# Designing a minibinder for an Enterobacterales thioredoxin domain-containing protein

The starting design is a 94-residue, two-helix minibinder set against a thioredoxin domain-containing protein from Enterobacterales. All structures and effects described here are computed, and none has been confirmed by experiment.

Target: MWRKTVGLCALLLLLSACKQEEVAVGEVAPQLAAYDLQGKPVALEQWRGKQVYLNFWSASCGGCLAEMAALDKLSQQYQQDIVVVAINTDPEQVDIAPVLAQRNISYPVIRDQLGITQERYQVIGTPTSFMIDRNGKVTELHQGARDEKALTTLFQQWAAGA

Starting design: DDFIDINALLLLLLAALAARRRRLRRRIQQLQQFNQQNRQENQQQQRQFQRQARRASPRERRQIQQEAQRHRRNFQAHQQQFQRRIRRIRRRLR

Structure prediction before any mutation:
């Protein structure tokens, strides 16, 4: 009894340690380890009941910057069904406030200063986006930028299928 | 002994550890490839700043040179973050 119970517990602990908190399509989205611009921790649960377009971006990423106007427009247009949440991947030393002010960005921007969220979401480059359903499960991962037409079509179809 | 062979547990553990190490090594390689692209893009952007500065008025040239300098400082900060991220992953391989 005791040896079998210890063996099973050890196996379960080993499986838990080997199964990293990593993103997978069809699975619950990993917890954020990121802070808003006022330094408050942010959790995905804040947007429960809405579809979340989680977008990893950098101030030095031309494709990221090119998407911002379209994402801001779509975030306002579909605000009843979809929230755009942008996770900045720049180190803390990089000032992102001018970038956001110049573009009048209205969607939530949070910072992954320690890079923990990037590791959990296995983000290699930017932009990288994740579509998260109303239940907090990842339904799609996309690497690279989309143009305004592609983003518009995506949001229209996603909101209609909700 | 009864339901789980100790040798089978060891083999599962070793296989899981090997798979984890392989995933971490692949992630390092992907990050290094992405960082190489970032270095190339930084070089192209700095050349573009130089071309813009050559065509600009003296006042505009100063603004372009200040922007180029800010871009270089931000790129250096990104390189430091990249190295810290690589070191963090390598510690998990030890």
């Amino acid at each position: 009894m005791w040896r079998k119970t210890v063996g099973l517990c050890a196996l379960l602990l080993l499986l838990s340690a080997c199964k990293q908190e990593e993103v997978a399509v069809g699975e619950v989205a990993p917890q954020l380890a990121a802070y808003d611009l006022q330094g408050k921790p942010v959790a995905l649960e804040q947007w429960r009941g809405k579809q979340v377009y989680l977008n990893f971006w950098s101030a030095s990423c031309g494709g990221c910057l090119a998407e911002m106007a379209a994402l801001d427009k779509l975030s306002q247009q579909y605000q009843q069904d979809i929230v755009v949440v942008a996770i900045n991947t720049d180190p803390e030393q990089v000032d992102i406030a001018p970038v956001l002010a110049q573009r009048n960005i209205s969607y939530p921007v949070i910072r992954d200063q320690l890079g923990i969220t990037q590791e959990r979401y296995q983000v290699i480059g930017t932009p990288t986006s994740f579509m998260i359903d109303r239940n907090g499960k990842v339904t799609e991962l996309h690497q690279g930028a989309r143009d305004e037409k592609a983003l518009t079509t995506l949001f229209q179809q996603w909101a209609a299928g909700a | 002994d009864d339901f789980i062979d100790i040798n089978a547990l060891l083999l599962l553990l070793l296989a899981a550890l090997a798979a984890r190490r392989r995933r971490l090594r692949r992630r390092i390689q992907q990050l290094q490839q992405f960082n190489q692209q970032n270095r190339q893009e930084n070089q192209q952007q700095q050349r573009q700043f130089q071309r813009q500065a050559r065509r600009a008025s003296p006042r505009e040239r100063r603004q372009i040179q200040q922007e180029a300098q800010r871009h270089r400082r931000n790129f250096q900060a990104h390189q430091q973050q990249f190295q810290r991220r690589i070191r963090r992953i390598r510690r998990r391989l030890r």

The binder's first helix rests Q30, L31 and F34 on a target loop at I124. Its second helix lays N74, A77, H78 and Q81 along the target loop from T89 to V94, while R85 hydrogen-bonds to target Q118 and the V123 backbone.

Each design is compared with the parent sequence, the best one so far. Substitutions are always in the binder, and target residues are marked as such.

## 1. A16→V, Q30→F, N74→W

With A16→V, Q30→F and N74→W, predicted affinity is much lower. In the parent sequence, Q30 lies against target I124 and N74 against target V94, while A16 has no regular partner. Two large aromatics may crowd those sites, but the new design cannot be placed reliably, so the cause is uncertain.

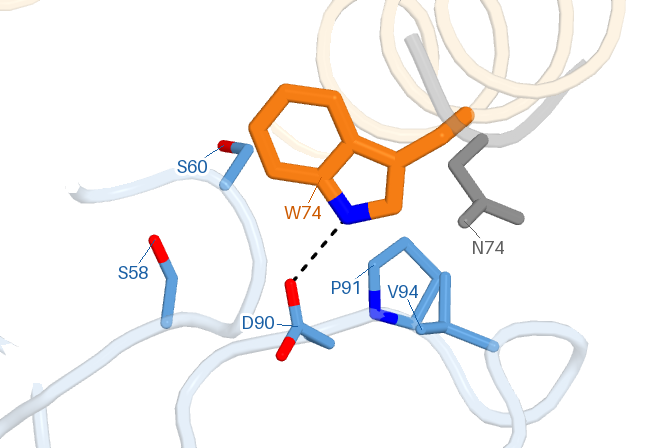
Binder N74→W near target S60, D90, P91 and V94, with the old side chain gray, the new one orange and target residues blue. These views use one predicted model apiece and draw its polar contacts as dashes; the discussion ignores those that don't recur across predictions.

## 2. R23→K, R92→Q

R23→K and R92→Q leave predicted affinity about the same. K23 forms a salt bridge with target E22, which R23 only grazed, but binder R27 loses its own bridge to that glutamate. Q92 gives up the hydrogen bond to target Q20. These exchanges may roughly cancel, and neither substitution is kept.

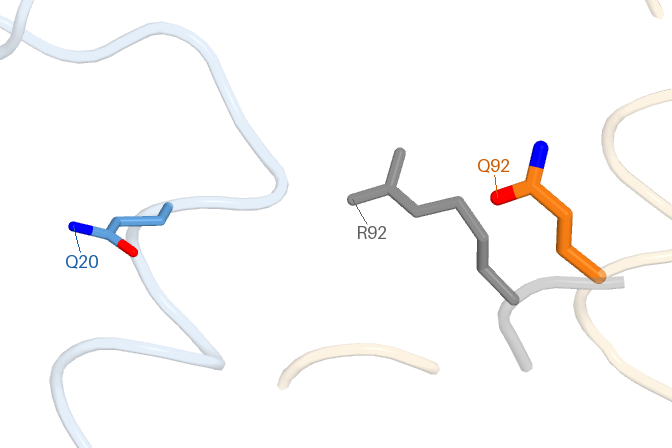
Binder R92→Q beside target Q20.

## 3. N74→Y, H78→T, Q81→Y

Predicted affinity falls sharply with N74→Y, H78→T and Q81→Y. These replace the residues that touch target V94, hydrogen-bond to target D90 and hydrogen-bond to the target T89 backbone, respectively. No dependable binding mode emerges. Two tyrosines and a short threonine may fit this loop poorly, though their effects cannot be separated.

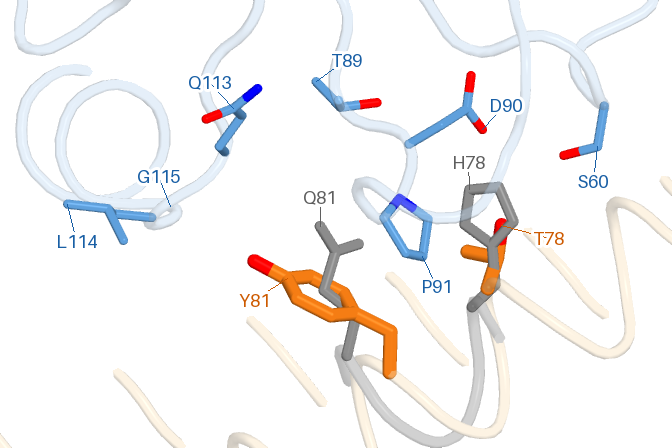
Binder Q81→Y and H78→T near target T89, D90 and P91.

## 4. Q30→L, F34→N

Together, Q30→L and F34→N give higher predicted affinity. Both positions stay against target I124, although N34 no longer reaches target G125. Leucine offers a nonpolar partner for isoleucine, and asparagine may suit the loop's polar backbone better than a ring does. Either could account for the gain. This design becomes the parent sequence.

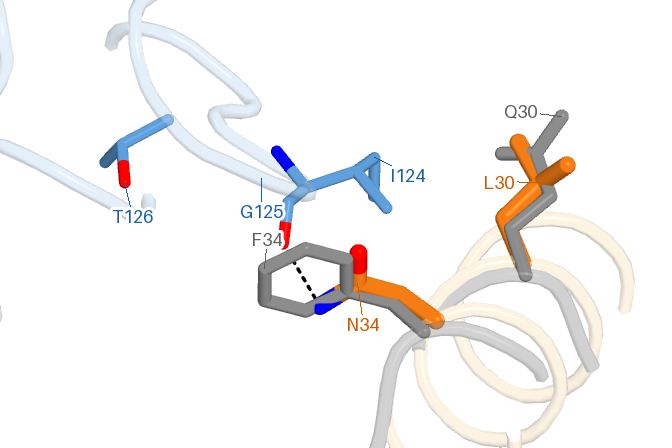
Binder F34→N and Q30→L beside target I124, G125 and T126.

## 5. F3→K, R23→H, N34→T, R92→Y

The combination F3→K, R23→H, N34→T and R92→Y has far lower predicted affinity. H23 loses the salt bridge that R23 makes with target E22 in this parent sequence. T34 still meets target I124, and positions 3 and 92 make little contact before or after. Elsewhere, binder A77 and H78 leave target P91, and H78 loses its hydrogen bond to target D90. That loosening may matter, but it cannot be traced to one substitution.

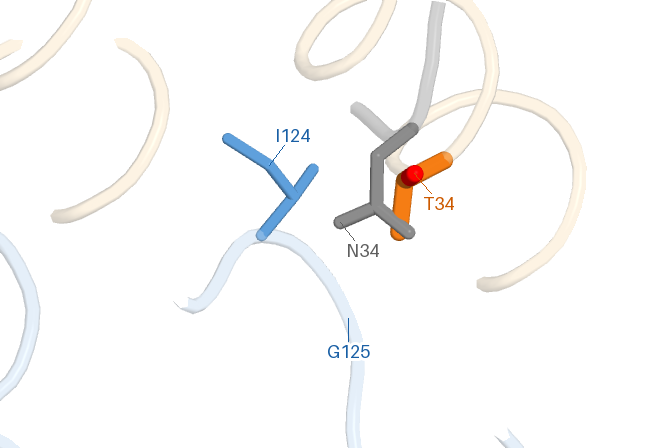
Binder N34→T beside target I124 and G125.

## 6. F3→H, R23→D

Predicted affinity is essentially unchanged by F3→H and R23→D. Position 3 has no lasting contact either way. Aspartate cannot pair with target E22, but binder R20 and R27 take over, which suggests that neighboring arginines can stand in for one another. The parent sequence stays.

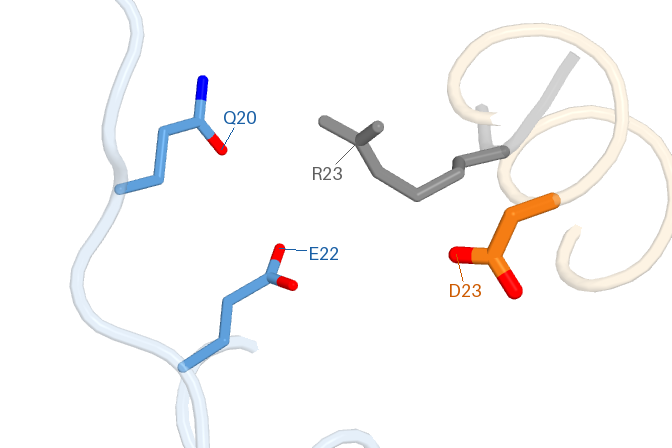
Binder R23→D near target Q20 and E22.

## 7. R27→K, R85→H

R27→K with R85→H makes little difference to predicted affinity. K27 preserves the salt bridge to target E119. The shorter H85 merely brushes that glutamate, giving up arginine's bridge to it and the hydrogen bonds to target Q118 and the V123 backbone. The binder also shifts, and its H78 lets go of target D90. The contacts do not explain why these losses are tolerated. Neither substitution is adopted here.

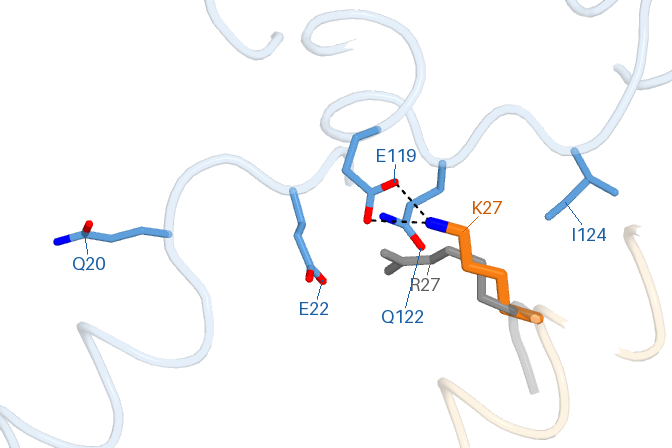
Binder R27→K near target E119, Q122 and I124.

## 8. I4→L, N38→W, N74→A, H78→E

Predicted affinity is higher with I4→L, N38→W, N74→A and H78→E. Position 4 stays clear of the target, while position 38 gains a hydrogen bond to target S60. A74 keeps the contact with target V94 and adds target A59. E78 trades histidine's hydrogen bond to target D90 for bonds to target S60 and the A59 and S60 backbone, despite the like charge of D90 nearby.

The binder shifts, bringing its E67 to target R103 and its R70 to target P98. The small alanine may let the helix settle closer, though no substitution is tested alone. All four enter the parent sequence.

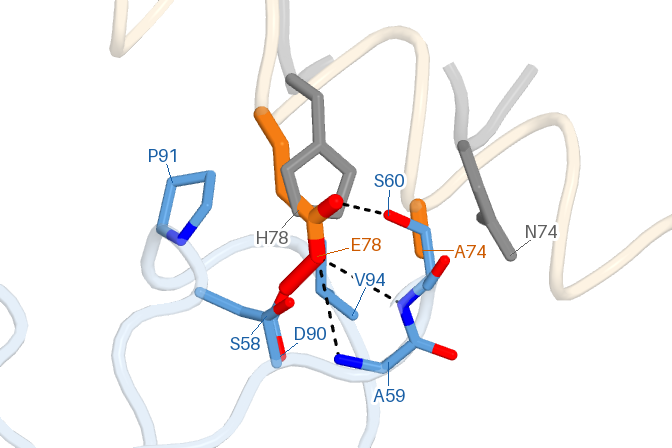
Binder H78→E and N74→A among target A59, S60, D90, P91 and V94.

## 9. D1→I, L9→I, E78→D, Q81→W

D1→I, L9→I, E78→D and Q81→W lower predicted affinity greatly. Positions 1 and 9 have no consistent partner before or after. The binder docks differently, with D78 and W81 now at target I124 rather than the D90–P91 loop. Aspartate may be too short for glutamate's hydrogen bonds, or tryptophan too bulky beside target P91.

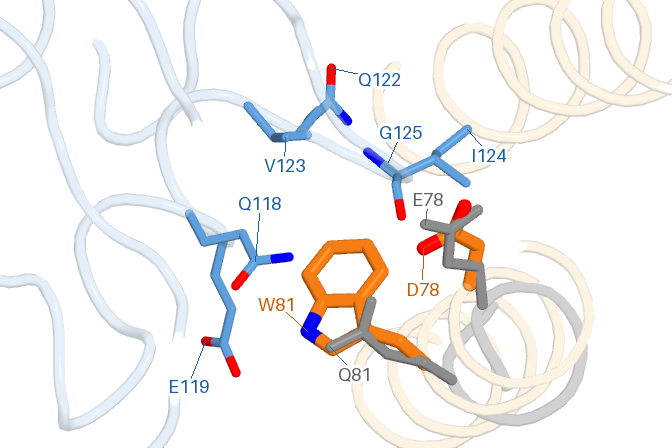
Binder E78→D and Q81→W near target V123 and I124, with the old binder laid onto the new pose.

## 10. L13→F, R23→W, A74→R, I89→S

For L13→F, R23→W, A74→R and I89→S, predicted affinity is much lower, and the binder's placement is unresolved. Of the replaced residues, only A74 has firm contacts in the parent sequence, with target A59 and V94. Overfilling that space with arginine is a plausible cause, consistent with the earlier tryptophan and tyrosine designs.

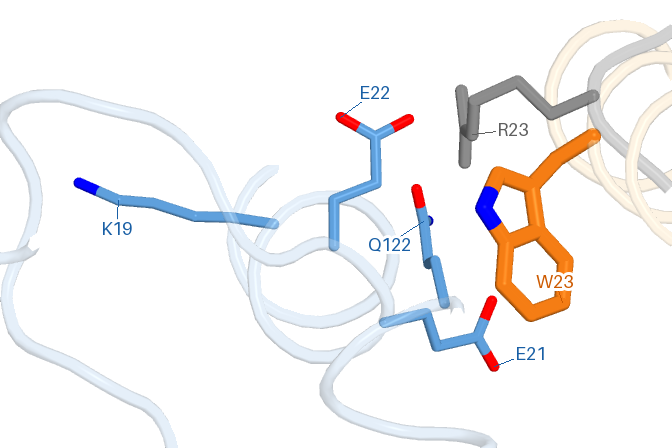
Binder R23→W near target K19, E21, E22 and Q122.

## 11. L31→W, R70→Y

A large drop in predicted affinity follows L31→W and R70→Y. W31 hardly reaches target I124, which leucine sat against. Y70 leaves target P98 for target A59, V99 and the D95 backbone. Binder K-free charge pairs also break: R27 with target E119 and E67 with target R103. Binder N34 loses a hydrogen bond to the target I124 backbone as well. The new contacts apparently fail to offset these losses.

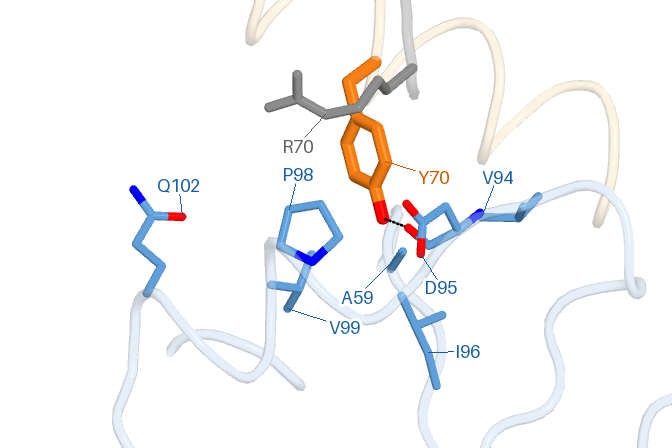
Binder R70→Y among target A59, D95, P98 and V99.

## 12. L13→R, L30→F

With L13→R and L30→F, predicted affinity is far lower. Position 13 has no stable contact in either design. The binder takes a different orientation, and F30 meets target Q122 instead of I124. Both designs with phenylalanine here fare poorly, suggesting that its rigid ring fits less well than leucine.

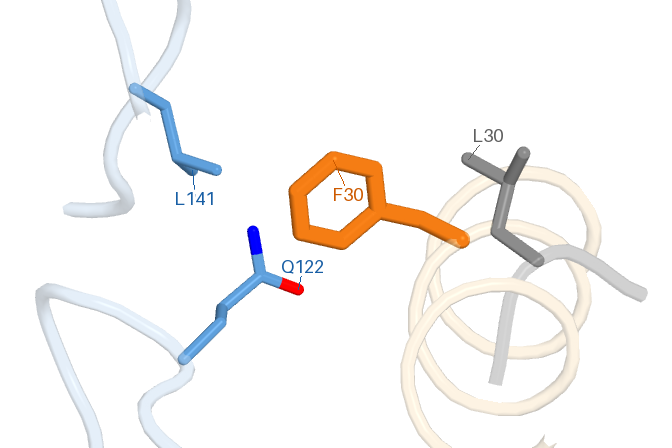
Binder L30→F near target Q122 and L141, with the old binder laid onto the new pose.

## 13. R27→K, Q45→D, H71→F

R27→K, Q45→D and H71→F raise predicted affinity. K27 keeps the bridge to target E119 but not E22, and position 45 still only skims target G62. Where H71 touched target S60 and bonded to its backbone, F71 spreads across target A59, S60, C61, G62 and L65. Binder W38 now bonds to the target S60 backbone, while binder E78 loses its backbone bonds and meets target P91. The broad nonpolar contact of F71 is the likeliest source of the gain, although it is not isolated. All three pass into the parent sequence.

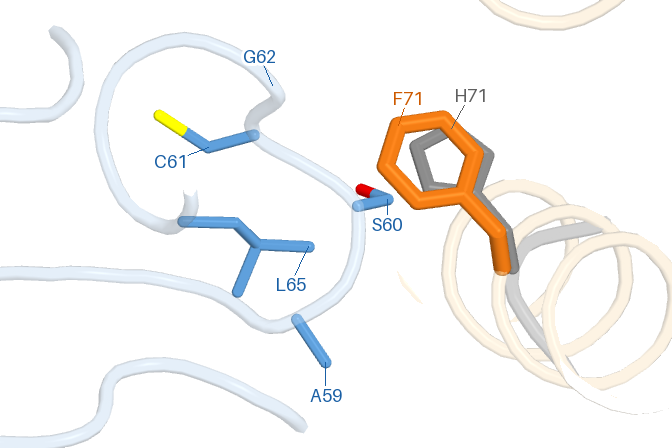
Binder H71→F against target A59, S60, C61, G62 and L65.

## 14. D1→S, R23→K, Q40→R

Predicted affinity holds about level with D1→S, R23→K and Q40→R. Positions 1 and 40 remain off the interface. K23 adds a salt bridge to target E22, but such pairs may gain little over contact with water. The parent sequence is retained.

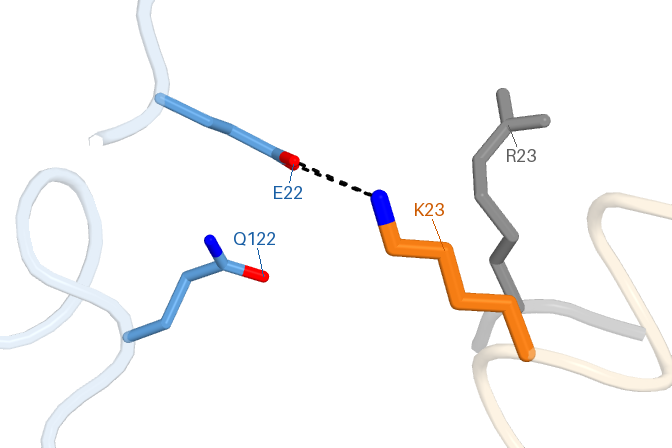
Binder R23→K near target E22 and Q122.

## 15. A77→W, R92→L

A77→W and R92→L yield much lower predicted affinity. Position 92 has no regular partner in either form. W77 extends alanine's contact with target Q93 to target P91 and V94. The contacts alone do not explain the drop, though the larger side chain may hold the helix away from the loop.

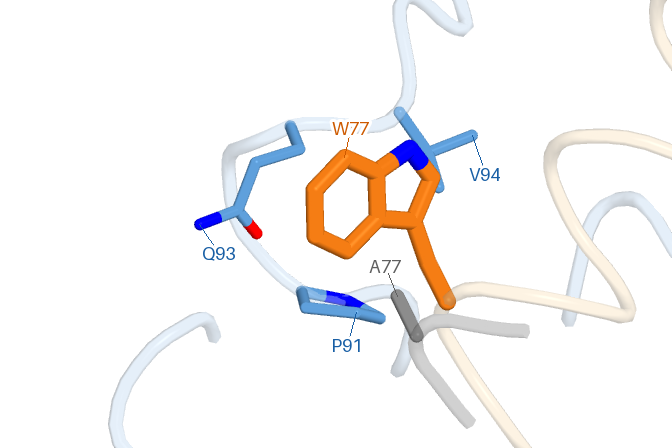
Binder A77→W beside target P91, Q93 and V94.

## The final design and what the predictions favor

Design 13 is the best overall, with a confidently modelled interface and much higher predicted affinity than the start. It carries I4→L, R27→K, Q30→L, F34→N, N38→W, Q45→D, H71→F, N74→A and H78→E.

Final design: DDFLDINALLLLLLAALAARRRRLRRKIQLLQQNNQQWRQENQQDQRQFQRQARRASPRERRQIQQEAQRFRRAFQAEQQQFQRRIRRIRRRLR

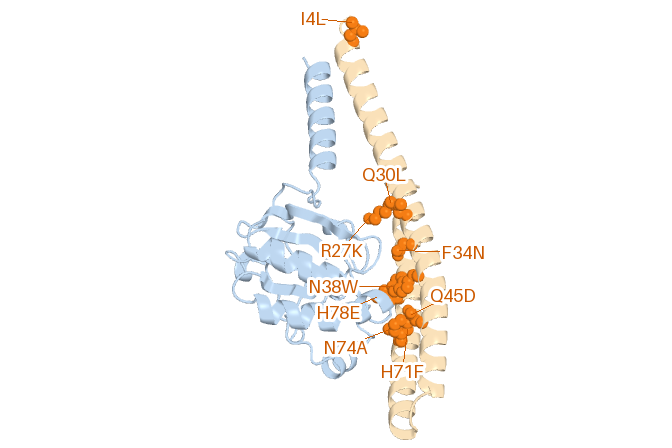
The final complex, with the target pale blue, the binder pale orange and side chains that differ from the start shown as orange spheres.

On the binder's first helix, the predictions favor leucines at 30 and 31 and asparagine at 34 around target I124, with tryptophan at 38 against target S60. On the second, they favor phenylalanine at 71 over the target patch from A59 to L65, alanines at 74 and 77, and glutamate at 78 and glutamine at 81 beside target P91. Binder E67 and R70 add polar contacts with target Q102 and R103. Binder K27 and R85 pair with target E119, although R85 appears replaceable.

Extra salt bridges to target E22 bring no clear predicted benefit. The main thing to avoid is added bulk at binder positions 30, 31, 74, 77 and 81: every design with an aromatic there, or arginine at 74, has much lower predicted affinity, though always alongside other substitutions.